# Interface mutations in an antibody Fv designed against a DUF503 domain-containing protein

The target, a DUF503 domain-containing protein from Planctomycetota: MNLEFYKSNDTVIGIVNIRLVIRSANTLKDKRRIIKSLKDRIKNNFNVSIAETGSLDHCQYSQIGIAMVGNDNRYVNSVLSNLINLIRCANSVELVDYKLEFV

The starting antibody Fv: VH: QVQLQQSGPRLVRPSQTLSLTCAISGDSVSNIFSFWSWIRQSPSRGLEWLGRTFRFLGPSNDYAVSVKSRITVNPDTSRNQFTLQLNSVTPEDTALYYCARLGEIGGVVNPAFFYWGQGTLVTVSS VL: QSALTQPASVSGSPGQSITISCTGTSSDVRSLDQLSWYQQHPDKAPKVLLYEVSKRPSGVSSRFSGSKSGNTASLTISGLQAEDQADYHCSSFGSGGKPVFGGGTKLTVL

The two are predicted to dock like this:
Amino acid sequence: MNLEFYKSNDTVIGIVNIRLVIRSANTLKDKRRIIKSLKDRIKNNFNVSIAETGSLDHCQYSQIGIAMVGNDNRYVNSVLSNLINLIRCANSVELVDYKLEFV
Amino acid sequence: QVQLQQSGPRLVRPSQTLSLTCAISGDSVSNIFSFWSWIRQSPSRGLEWLGRTFRFLGPSNDYAVSVKSRITVNPDTSRNQFTLQLNSVTPEDTALYYCARLGEIGGVVNPAFFYWGQGTLVTVSS
Amino acid sequence: QSALTQPASVSGSPGQSITISCTGTSSDVRSLDQLSWYQQHPDKAPKVLLYEVSKRPSGVSSRFSGSKSGNTASLTISGLQAEDQADYHCSSFGSGGKPVFGGGTKLTVL
């Protein structure tokens, strides 16, 4: 019995972990304002779940986790990749690195 | 279809401010998926990105280090356009100036300038 | 000094293949994954030939192809034609997501 045949329309979950530097932030309040704006903008324009997942108390570093549910790995990959491209172009945050993976 | 139409003077005297306008149709200057740039071209320097305005994390601007002290790029939402101001010009600022758009094409943010204005040759001379 | 280095000129005869290089020379240009190529004929605005290293927009001939290795990207034009005589520019992104352009390459078709 070929179990792969039965999984052709299964739920997929894409996850991207992102590390950011916020060089313009001088205080933790500054950083949190910038990160809140990023999270709100992404949440309002993409069908994803987003949270700050690391460096919560650091005034210039942040780790962001983003998750997307879909039924097609290629589509989920394209949406998350667009998200990374948009973040890469922004001037208030600097992308250190990211890792995109499927669960 | 996005189209960019440039306007502004073609002759500017040294020490004055160079001002150009780029009118947008088929998109909004406030579109969070779009980055609105000024790029100039001269024989000695080739294509040179000068600066941009965008709204991804609220109204924001970036400028090239080479012109950062003299440049301003402003969106105008009511007229759906954006402007370049370059202060204190010298003959070295003589160039062909373009506005250009980087952003979504077909729902995908593309990391290339697919839309360009027609270009404006600006001469800085007495 | 440009953060992206291109040869000043290249030439080839009709029917031949030529390659134009674009090399990241600054730590500010960390990844070429977002590198694009533009063709520019005299008195015209640049036109995208390739984006994301090797992707061709609709309407661009398959004679244009792109690749990268390390910090060098390459544009290859096969079956060279007289109409390919133009300036070619590469572009990528530096610190803060700011676009950067290479110095440009003048292609002469002999």

The site centres on two helical stretches of the target, Ser37 to Asn45 and Ser78 to Cys89, with the adjoining loop residues Phe46, Ala90 and Asn91. In the starting design, heavy-chain CDR-H1 and CDR-H2 cover a nonpolar surface that includes target Leu38, Phe46, Leu86 and Ile87. CDR-H3 meets target Asn82, while the light chain reaches target Asn85, Arg88 and Cys89.

Every structure and binding effect described here is predicted by computation, and none is measured. Residues are numbered sequentially along each chain. Each variant is compared with its parent, the best design up to that point.

## Heavy-chain p.Phe35Met

Predicted binding is reduced by p.Phe35Met, and the parent is kept. Heavy-chain Phe35 rests against target Leu86 and Cys89, whereas the methionine variant cannot be placed reliably on the target. A flexible chain may support this surface less well than a rigid ring.

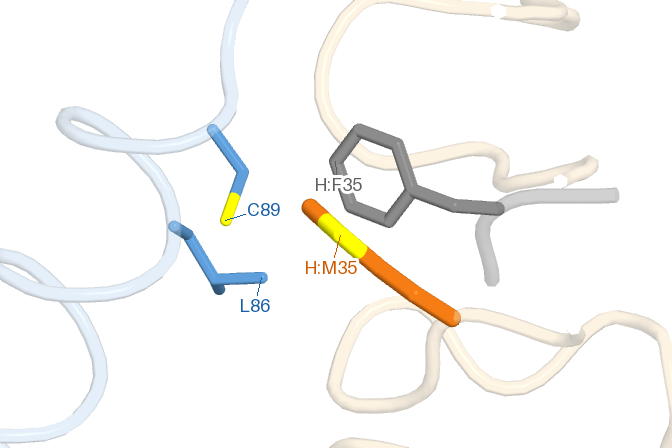
Heavy-chain p.Phe35Met, with the old side chain in gray, the new one in orange, and target Leu86 and Cys89 in blue. Dashes in these pictures mark polar contacts in a single prediction; the description keeps to bonds found in a majority of the models.

## Heavy-chain p.Leu57Ser

The p.Leu57Ser variant scores below the parent and is set aside. Heavy-chain Leu57 makes a nonpolar contact with target Leu38, which the small, polar serine probably cannot replace, although the variant's binding geometry is uncertain.

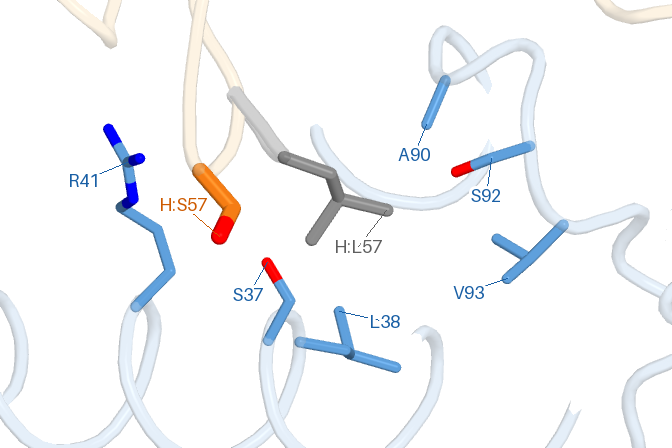
Heavy-chain p.Leu57Ser, superimposed on the parent's pose, near target Ser37, Leu38 and Arg41.

## Light-chain p.Phe93Leu

The mutation p.Phe93Leu is predicted to improve binding greatly, and this variant becomes the parent. Light-chain Phe93 contacts target Cys89, whereas leucine lies against target Arg88. Elsewhere, heavy-chain Val108 and Pro111 gain contacts with target Ser81 and Cys89, respectively, and heavy-chain Phe56 loses target Ala90. Removing the ring may allow CDR-H3 to settle closer to the helix.

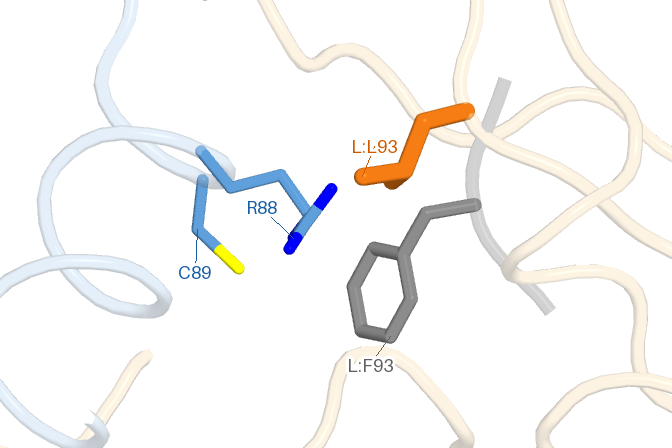
Light-chain p.Phe93Leu beside target Arg88 and Cys89.

## Heavy-chain p.Phe56Leu

The p.Phe56Leu mutation is predicted to impair binding and is not retained. Heavy-chain Phe56 sits against target Leu86 and Ile87, but leucine shifts to target Asn45 and Phe46. Although heavy-chain Leu57 gains target Ile42, heavy-chain Ile32 loses target Asn45, and heavy-chain Phe54 loses target Ala90 and Asn91. The ring therefore seems to help position its neighbours.

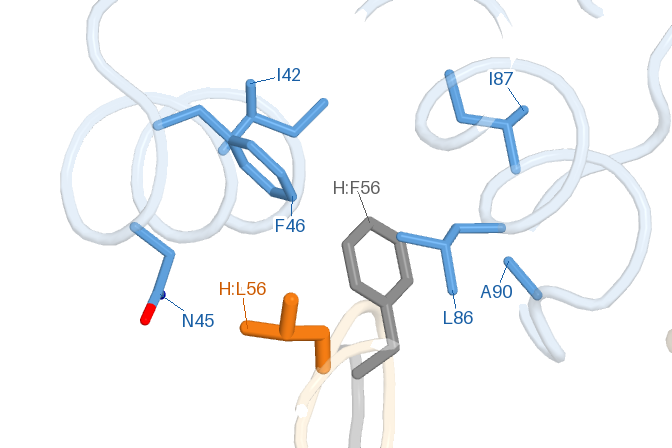
Heavy-chain p.Phe56Leu among target Asn45, Phe46, Leu86 and Ile87.

## Heavy-chain p.Phe33Glu

With p.Phe33Glu, predicted binding is improved, and the mutation is carried forward. Glutamate preserves the ring's contacts with target Phe46 and Leu86 and adds a hydrogen bond to target Asn82. Its carbon stem and polar tip plausibly suit this boundary between nonpolar and polar surface. Heavy-chain Phe56 also gains contact with target Ile42 and a backbone hydrogen bond to target Arg41. Heavy-chain Val109 settles against target Asn82, while heavy-chain Pro111 loses target Cys89.

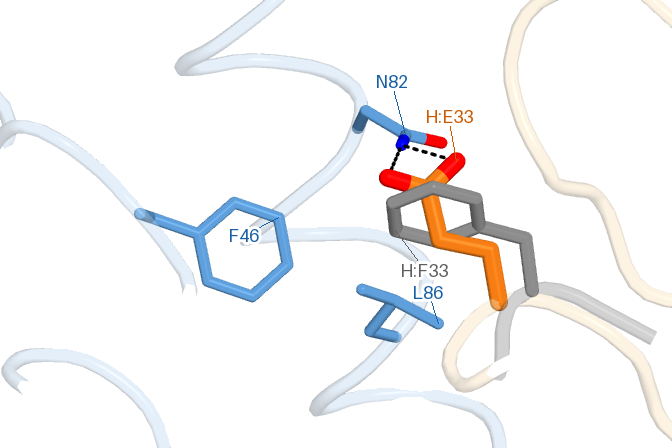
Heavy-chain p.Phe33Glu with target Phe46, Asn82 and Leu86.

## Heavy-chain p.Phe54Tyr/p.Val108Phe

The p.Phe54Tyr/p.Val108Phe variant scores above the parent and replaces it. Heavy-chain Phe54 only grazes target Asn91, whereas tyrosine, with its added hydroxyl, hydrogen-bonds to that residue's backbone and contacts target Ala90. Heavy-chain Phe108 rests on target Ser78, where valine lay only loosely along the helix. Heavy-chain Asp62 gains a hydrogen bond to target Asn91, and heavy-chain Phe56 loses its packing against target Arg41. Neither mutation can be credited separately.

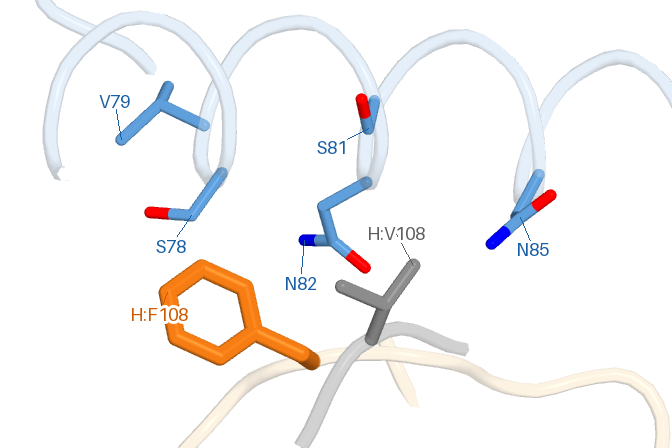
Heavy-chain p.Val108Phe near target Ser78, Ser81, Asn82 and Asn85.

## Heavy-chain p.Leu57Gly

The mutation p.Leu57Gly is predicted to destabilize the complex severely and is discarded. Glycine has no side chain to set against target Leu38, and no dependable binding geometry emerges. Together with the serine result, this suggests that heavy-chain position 57 needs a nonpolar side chain long enough to make that contact.

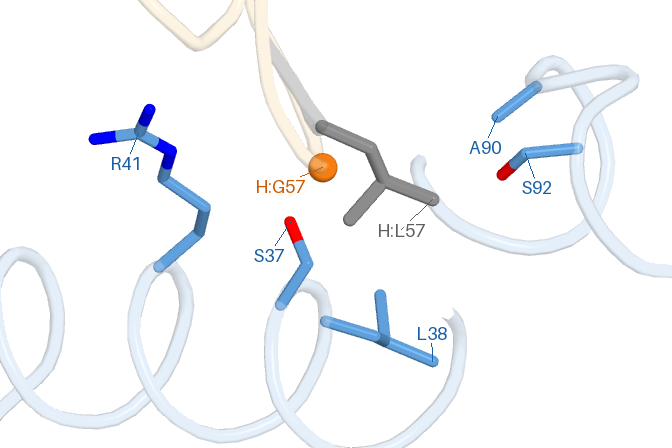
Heavy-chain p.Leu57Gly near target Ser37, Leu38 and Arg41.

## Heavy-chain p.Arg52Lys/p.Leu57Phe with light-chain p.Ser95Asp

Combining heavy-chain p.Arg52Lys/p.Leu57Phe with light-chain p.Ser95Asp greatly reduces predicted binding, so the parent stands. Heavy-chain Lys52 keeps arginine's hydrogen bond to the backbone of target Cys89. Heavy-chain Phe57 retains target Leu38 and extends to Ala90, Ser92 and Val93, while heavy-chain Tyr54 gains packing against target Asn91. Light-chain position 95 has no consistent target contact before or after. These contacts do not explain the loss.

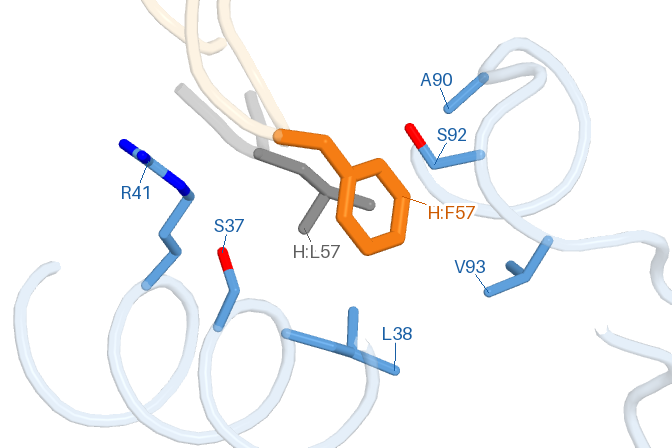
Heavy-chain p.Leu57Phe with target Leu38, Ala90, Ser92 and Val93.

## Heavy-chain p.Tyr54Leu/p.Arg55Ala

The p.Tyr54Leu/p.Arg55Ala variant scores far below the parent and is dropped. In the parent, heavy-chain Tyr54 engages target Ala90 and Asn91, and heavy-chain Arg55 makes a backbone hydrogen bond to target Arg41. The variant's placement is unresolved. Losing the tyrosine hydroxyl is a possible cause, but the alanine may also alter the loop.

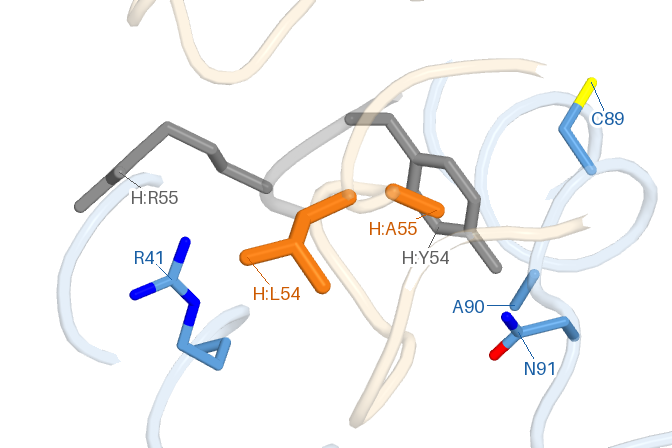
Heavy-chain p.Tyr54Leu/p.Arg55Ala near target Arg41, Ala90 and Asn91.

## Heavy-chain p.Ile32Asp

Predicted binding is sharply reduced by p.Ile32Asp, which is not kept. Heavy-chain Ile32 lies against target Arg41 and Asn45. Aspartate forms a salt bridge with the former, and both touches and hydrogen-bonds to the latter, so the contacts alone do not account for the result. The cost of stripping water from the carboxylate may outweigh its new bonds.

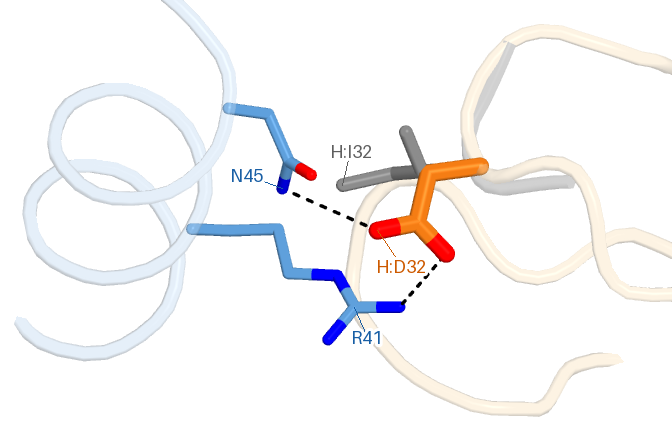
Heavy-chain p.Ile32Asp beside target Arg41 and Asn45.

## Heavy-chain p.Phe56Leu/p.Val109Ala

Together, p.Phe56Leu/p.Val109Ala are predicted to impair binding severely, and neither is retained. In the parent, heavy-chain Phe56 contacts target Ile42, Leu86 and Ile87. Heavy-chain Val109 covers target Asn85 and Leu86 and makes backbone hydrogen bonds to target Asn82 and Asn85. The variant has no well-defined binding mode, perhaps because shrinking both side chains removes too much packing around target Leu86.

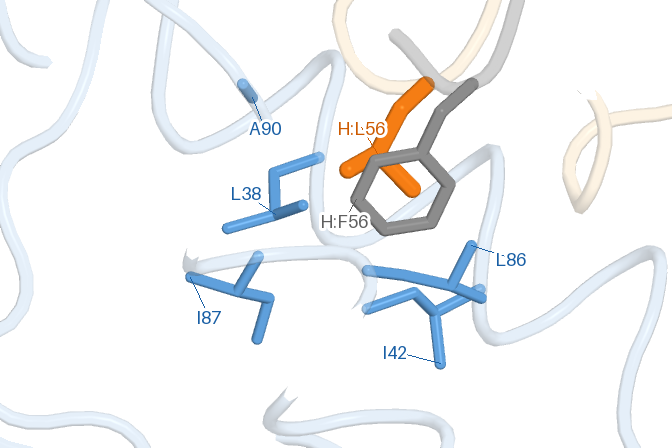
Heavy-chain p.Phe56Leu near target Ile42, Leu86 and Ile87.

## Heavy-chain p.Phe56Asn

The p.Phe56Asn variant scores far below the parent, which is kept. Heavy-chain Phe56 combines its nonpolar contacts with a backbone hydrogen bond to target Arg41, but the contacts of asparagine cannot be assigned reliably. A small amide is presumably a poor match for target Ile42, Leu86 and Ile87. Since leucine also falls short, size and shape probably matter alongside hydrophobicity.

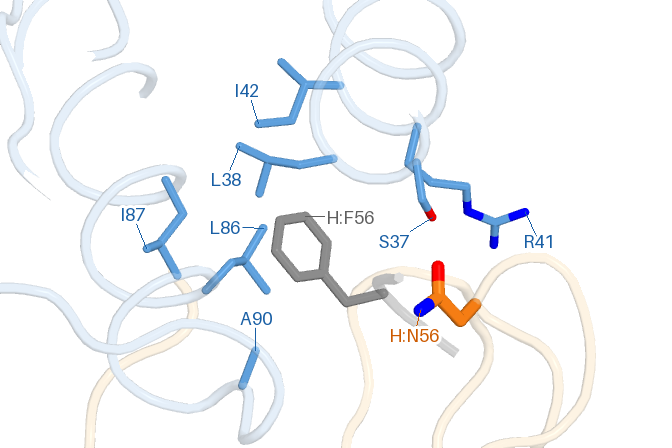
Heavy-chain p.Phe56Asn, superimposed on the parent's pose, with target Ile42, Leu86 and Ile87.

## Heavy-chain p.Ile32Lys/p.Pro111Val with light-chain p.Gly97Ile

Heavy-chain p.Ile32Lys/p.Pro111Val with light-chain p.Gly97Ile is predicted to destabilize the complex greatly and is rejected. In the current parent, heavy-chain Ile32 contacts target Arg41 and Asn45, heavy-chain Pro111 again meets target Cys89, and light-chain Gly97 skims target Arg88 and Cys89. The variant yields no trustworthy arrangement. Repulsion between lysine and target Arg41, a reshaped CDR-H3 and crowding by the new isoleucine are all possible, and cannot be separated.

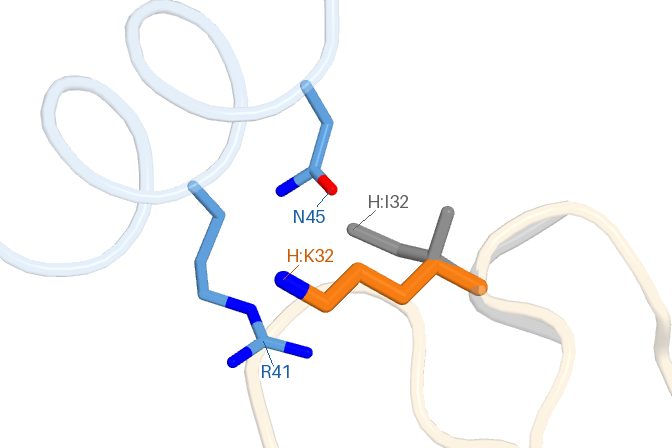
Heavy-chain p.Ile32Lys, superimposed on the parent's pose, beside target Arg41 and Asn45.

## Heavy-chain p.Gly58Ala

With p.Gly58Ala, predicted binding is reduced, so glycine stays. Both residues make only marginal contact with target Arg41, leaving the difference unexplained at the interface. Glycine may permit a CDR-H2 backbone conformation that alanine disfavors.

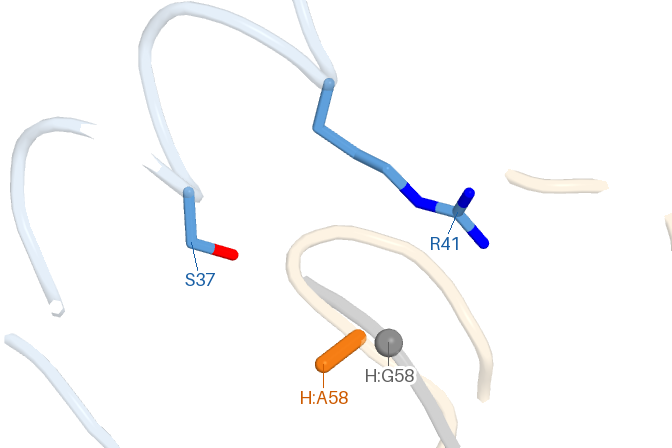
Heavy-chain p.Gly58Ala near target Ser37 and Arg41.

## Heavy-chain p.Phe108Val/p.Val109Thr/p.Asn110Ile

The combination p.Phe108Val/p.Val109Thr/p.Asn110Ile is predicted to stabilize the complex and gives the new parent. The restored heavy-chain Val108 contacts target Ser78, Ser81 and Asn82, where phenylalanine rested on Ser78 alone. Heavy-chain Thr109 keeps the backbone hydrogen bonds to target Asn82 and Asn85 and the contact with target Leu86. It gives up packing against target Asn85 but adds a hydrogen bond to Asn82, consistent with a valine-like shape bearing a hydroxyl. Heavy-chain position 110 remains at the fringe of target Asn85. The gain belongs to the set as a whole.

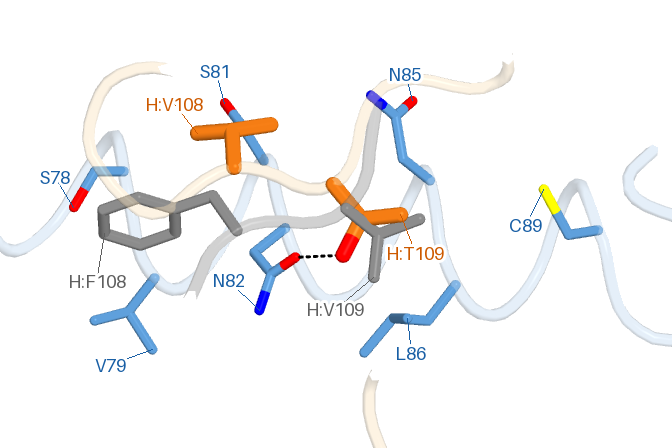
Heavy-chain p.Phe108Val/p.Val109Thr with target Ser78, Ser81, Asn82, Asn85 and Leu86.

## Light-chain p.Leu93Met

Predicted binding is essentially unchanged by p.Leu93Met, and leucine is kept. Methionine preserves the contact with target Arg88 and adds Cys89, while light-chain Arg30 no longer lies close to the like-charged target Arg23. These changes bring no clear net benefit, suggesting that either nonaromatic, nonpolar side chain serves here.

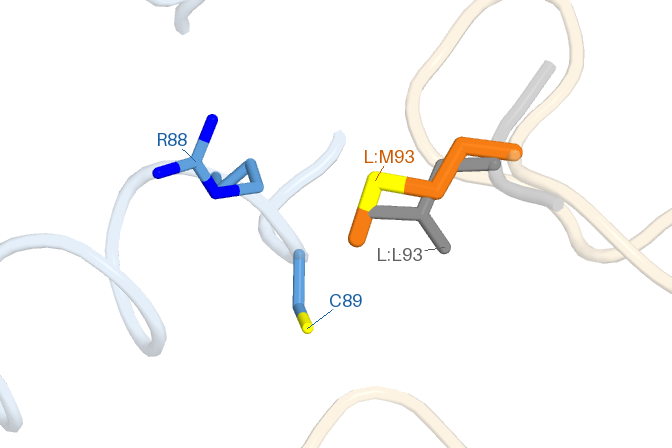
Light-chain p.Leu93Met beside target Arg88 and Cys89.

## Heavy-chain p.Val108Trp

The mutation p.Val108Trp is predicted to impair binding greatly and is not adopted. Like valine, tryptophan contacts target Ser78, Ser81 and Asn82, so its partners offer no explanation. Its fused rings may be too bulky for this position, although phenylalanine was accommodated in an earlier parent.

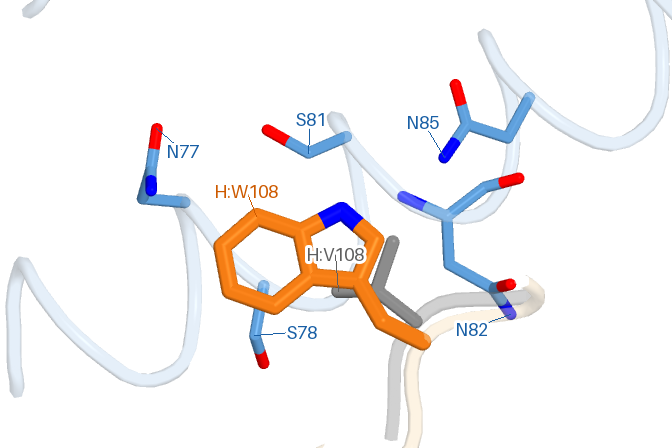
Heavy-chain p.Val108Trp with target Ser78, Ser81 and Asn82.

## Heavy-chain p.Arg55Gln/p.Gly106Asn

The p.Arg55Gln/p.Gly106Asn variant scores about level with the parent, which is retained. Heavy-chain Arg55 only brushes target Arg41 in this parent, whereas heavy-chain Gln55 and Phe56 both gain backbone hydrogen bonds to it. Heavy-chain Leu57 gains a backbone hydrogen bond to target Ser37, but heavy-chain Phe56 loses target Phe46, so the changes may offset each other. Heavy-chain position 106 scarcely reaches target Ser78 in either form.

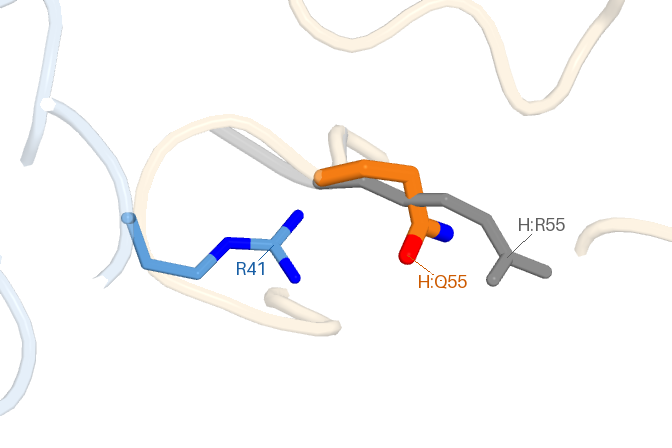
Heavy-chain p.Arg55Gln beside target Arg41.

## The resulting design and the preferences of the site

The best design carries heavy-chain p.Phe33Glu/p.Phe54Tyr/p.Val109Thr/p.Asn110Ile and light-chain p.Phe93Leu. Its predicted binding is greatly improved over the start, and its interface is modelled with confidence.

Final sequence: VH: QVQLQQSGPRLVRPSQTLSLTCAISGDSVSNIESFWSWIRQSPSRGLEWLGRTYRFLGPSNDYAVSVKSRITVNPDTSRNQFTLQLNSVTPEDTALYYCARLGEIGGVTIPAFFYWGQGTLVTVSS VL: QSALTQPASVSGSPGQSITISCTGTSSDVRSLDQLSWYQQHPDKAPKVLLYEVSKRPSGVSSRFSGSKSGNTASLTISGLQAEDQADYHCSSLGSGGKPVFGGGTKLTVL

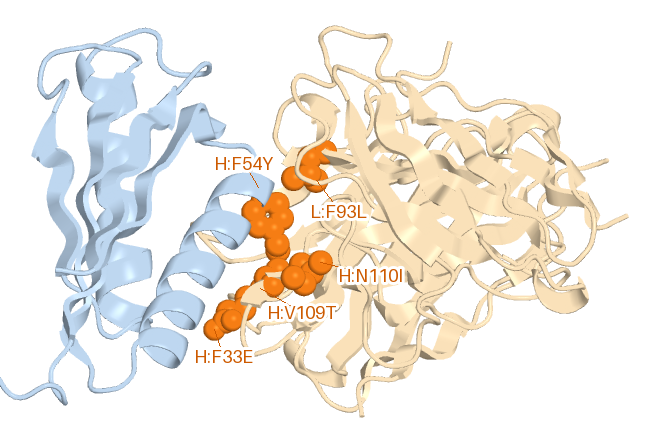
The final complex, with the target in pale blue, the binder in pale orange and side chains that differ from the start as orange spheres.

The predictions favor a nonpolar core built around an aromatic heavy-chain Phe56, set against target Ile42, Phe46, Leu86 and Ile87. Heavy-chain Leu57, Phe35 and Ile32 flank it at target Leu38, Cys89 and Asn45, respectively. At light-chain position 93, beside target Arg88, leucine is preferred to phenylalanine, and methionine does about as well.

Around this core, the favored designs combine packing with hydrogen bonds. Heavy-chain Glu33 and Thr109 bond to target Asn82, and heavy-chain Tyr54 bonds to the backbone of target Asn91, although only the glutamate is tested alone. Heavy-chain Arg52 and Asp62 add bonds to target Cys89 and Asn91, respectively.

On the heavy chain, the predictions argue against smaller or polar side chains at positions 56 and 57, methionine at 35, aspartate and possibly any charge at 32, alanine at 58, and tryptophan at 108. Additional contacts, even a salt bridge, do not by themselves ensure better predicted binding.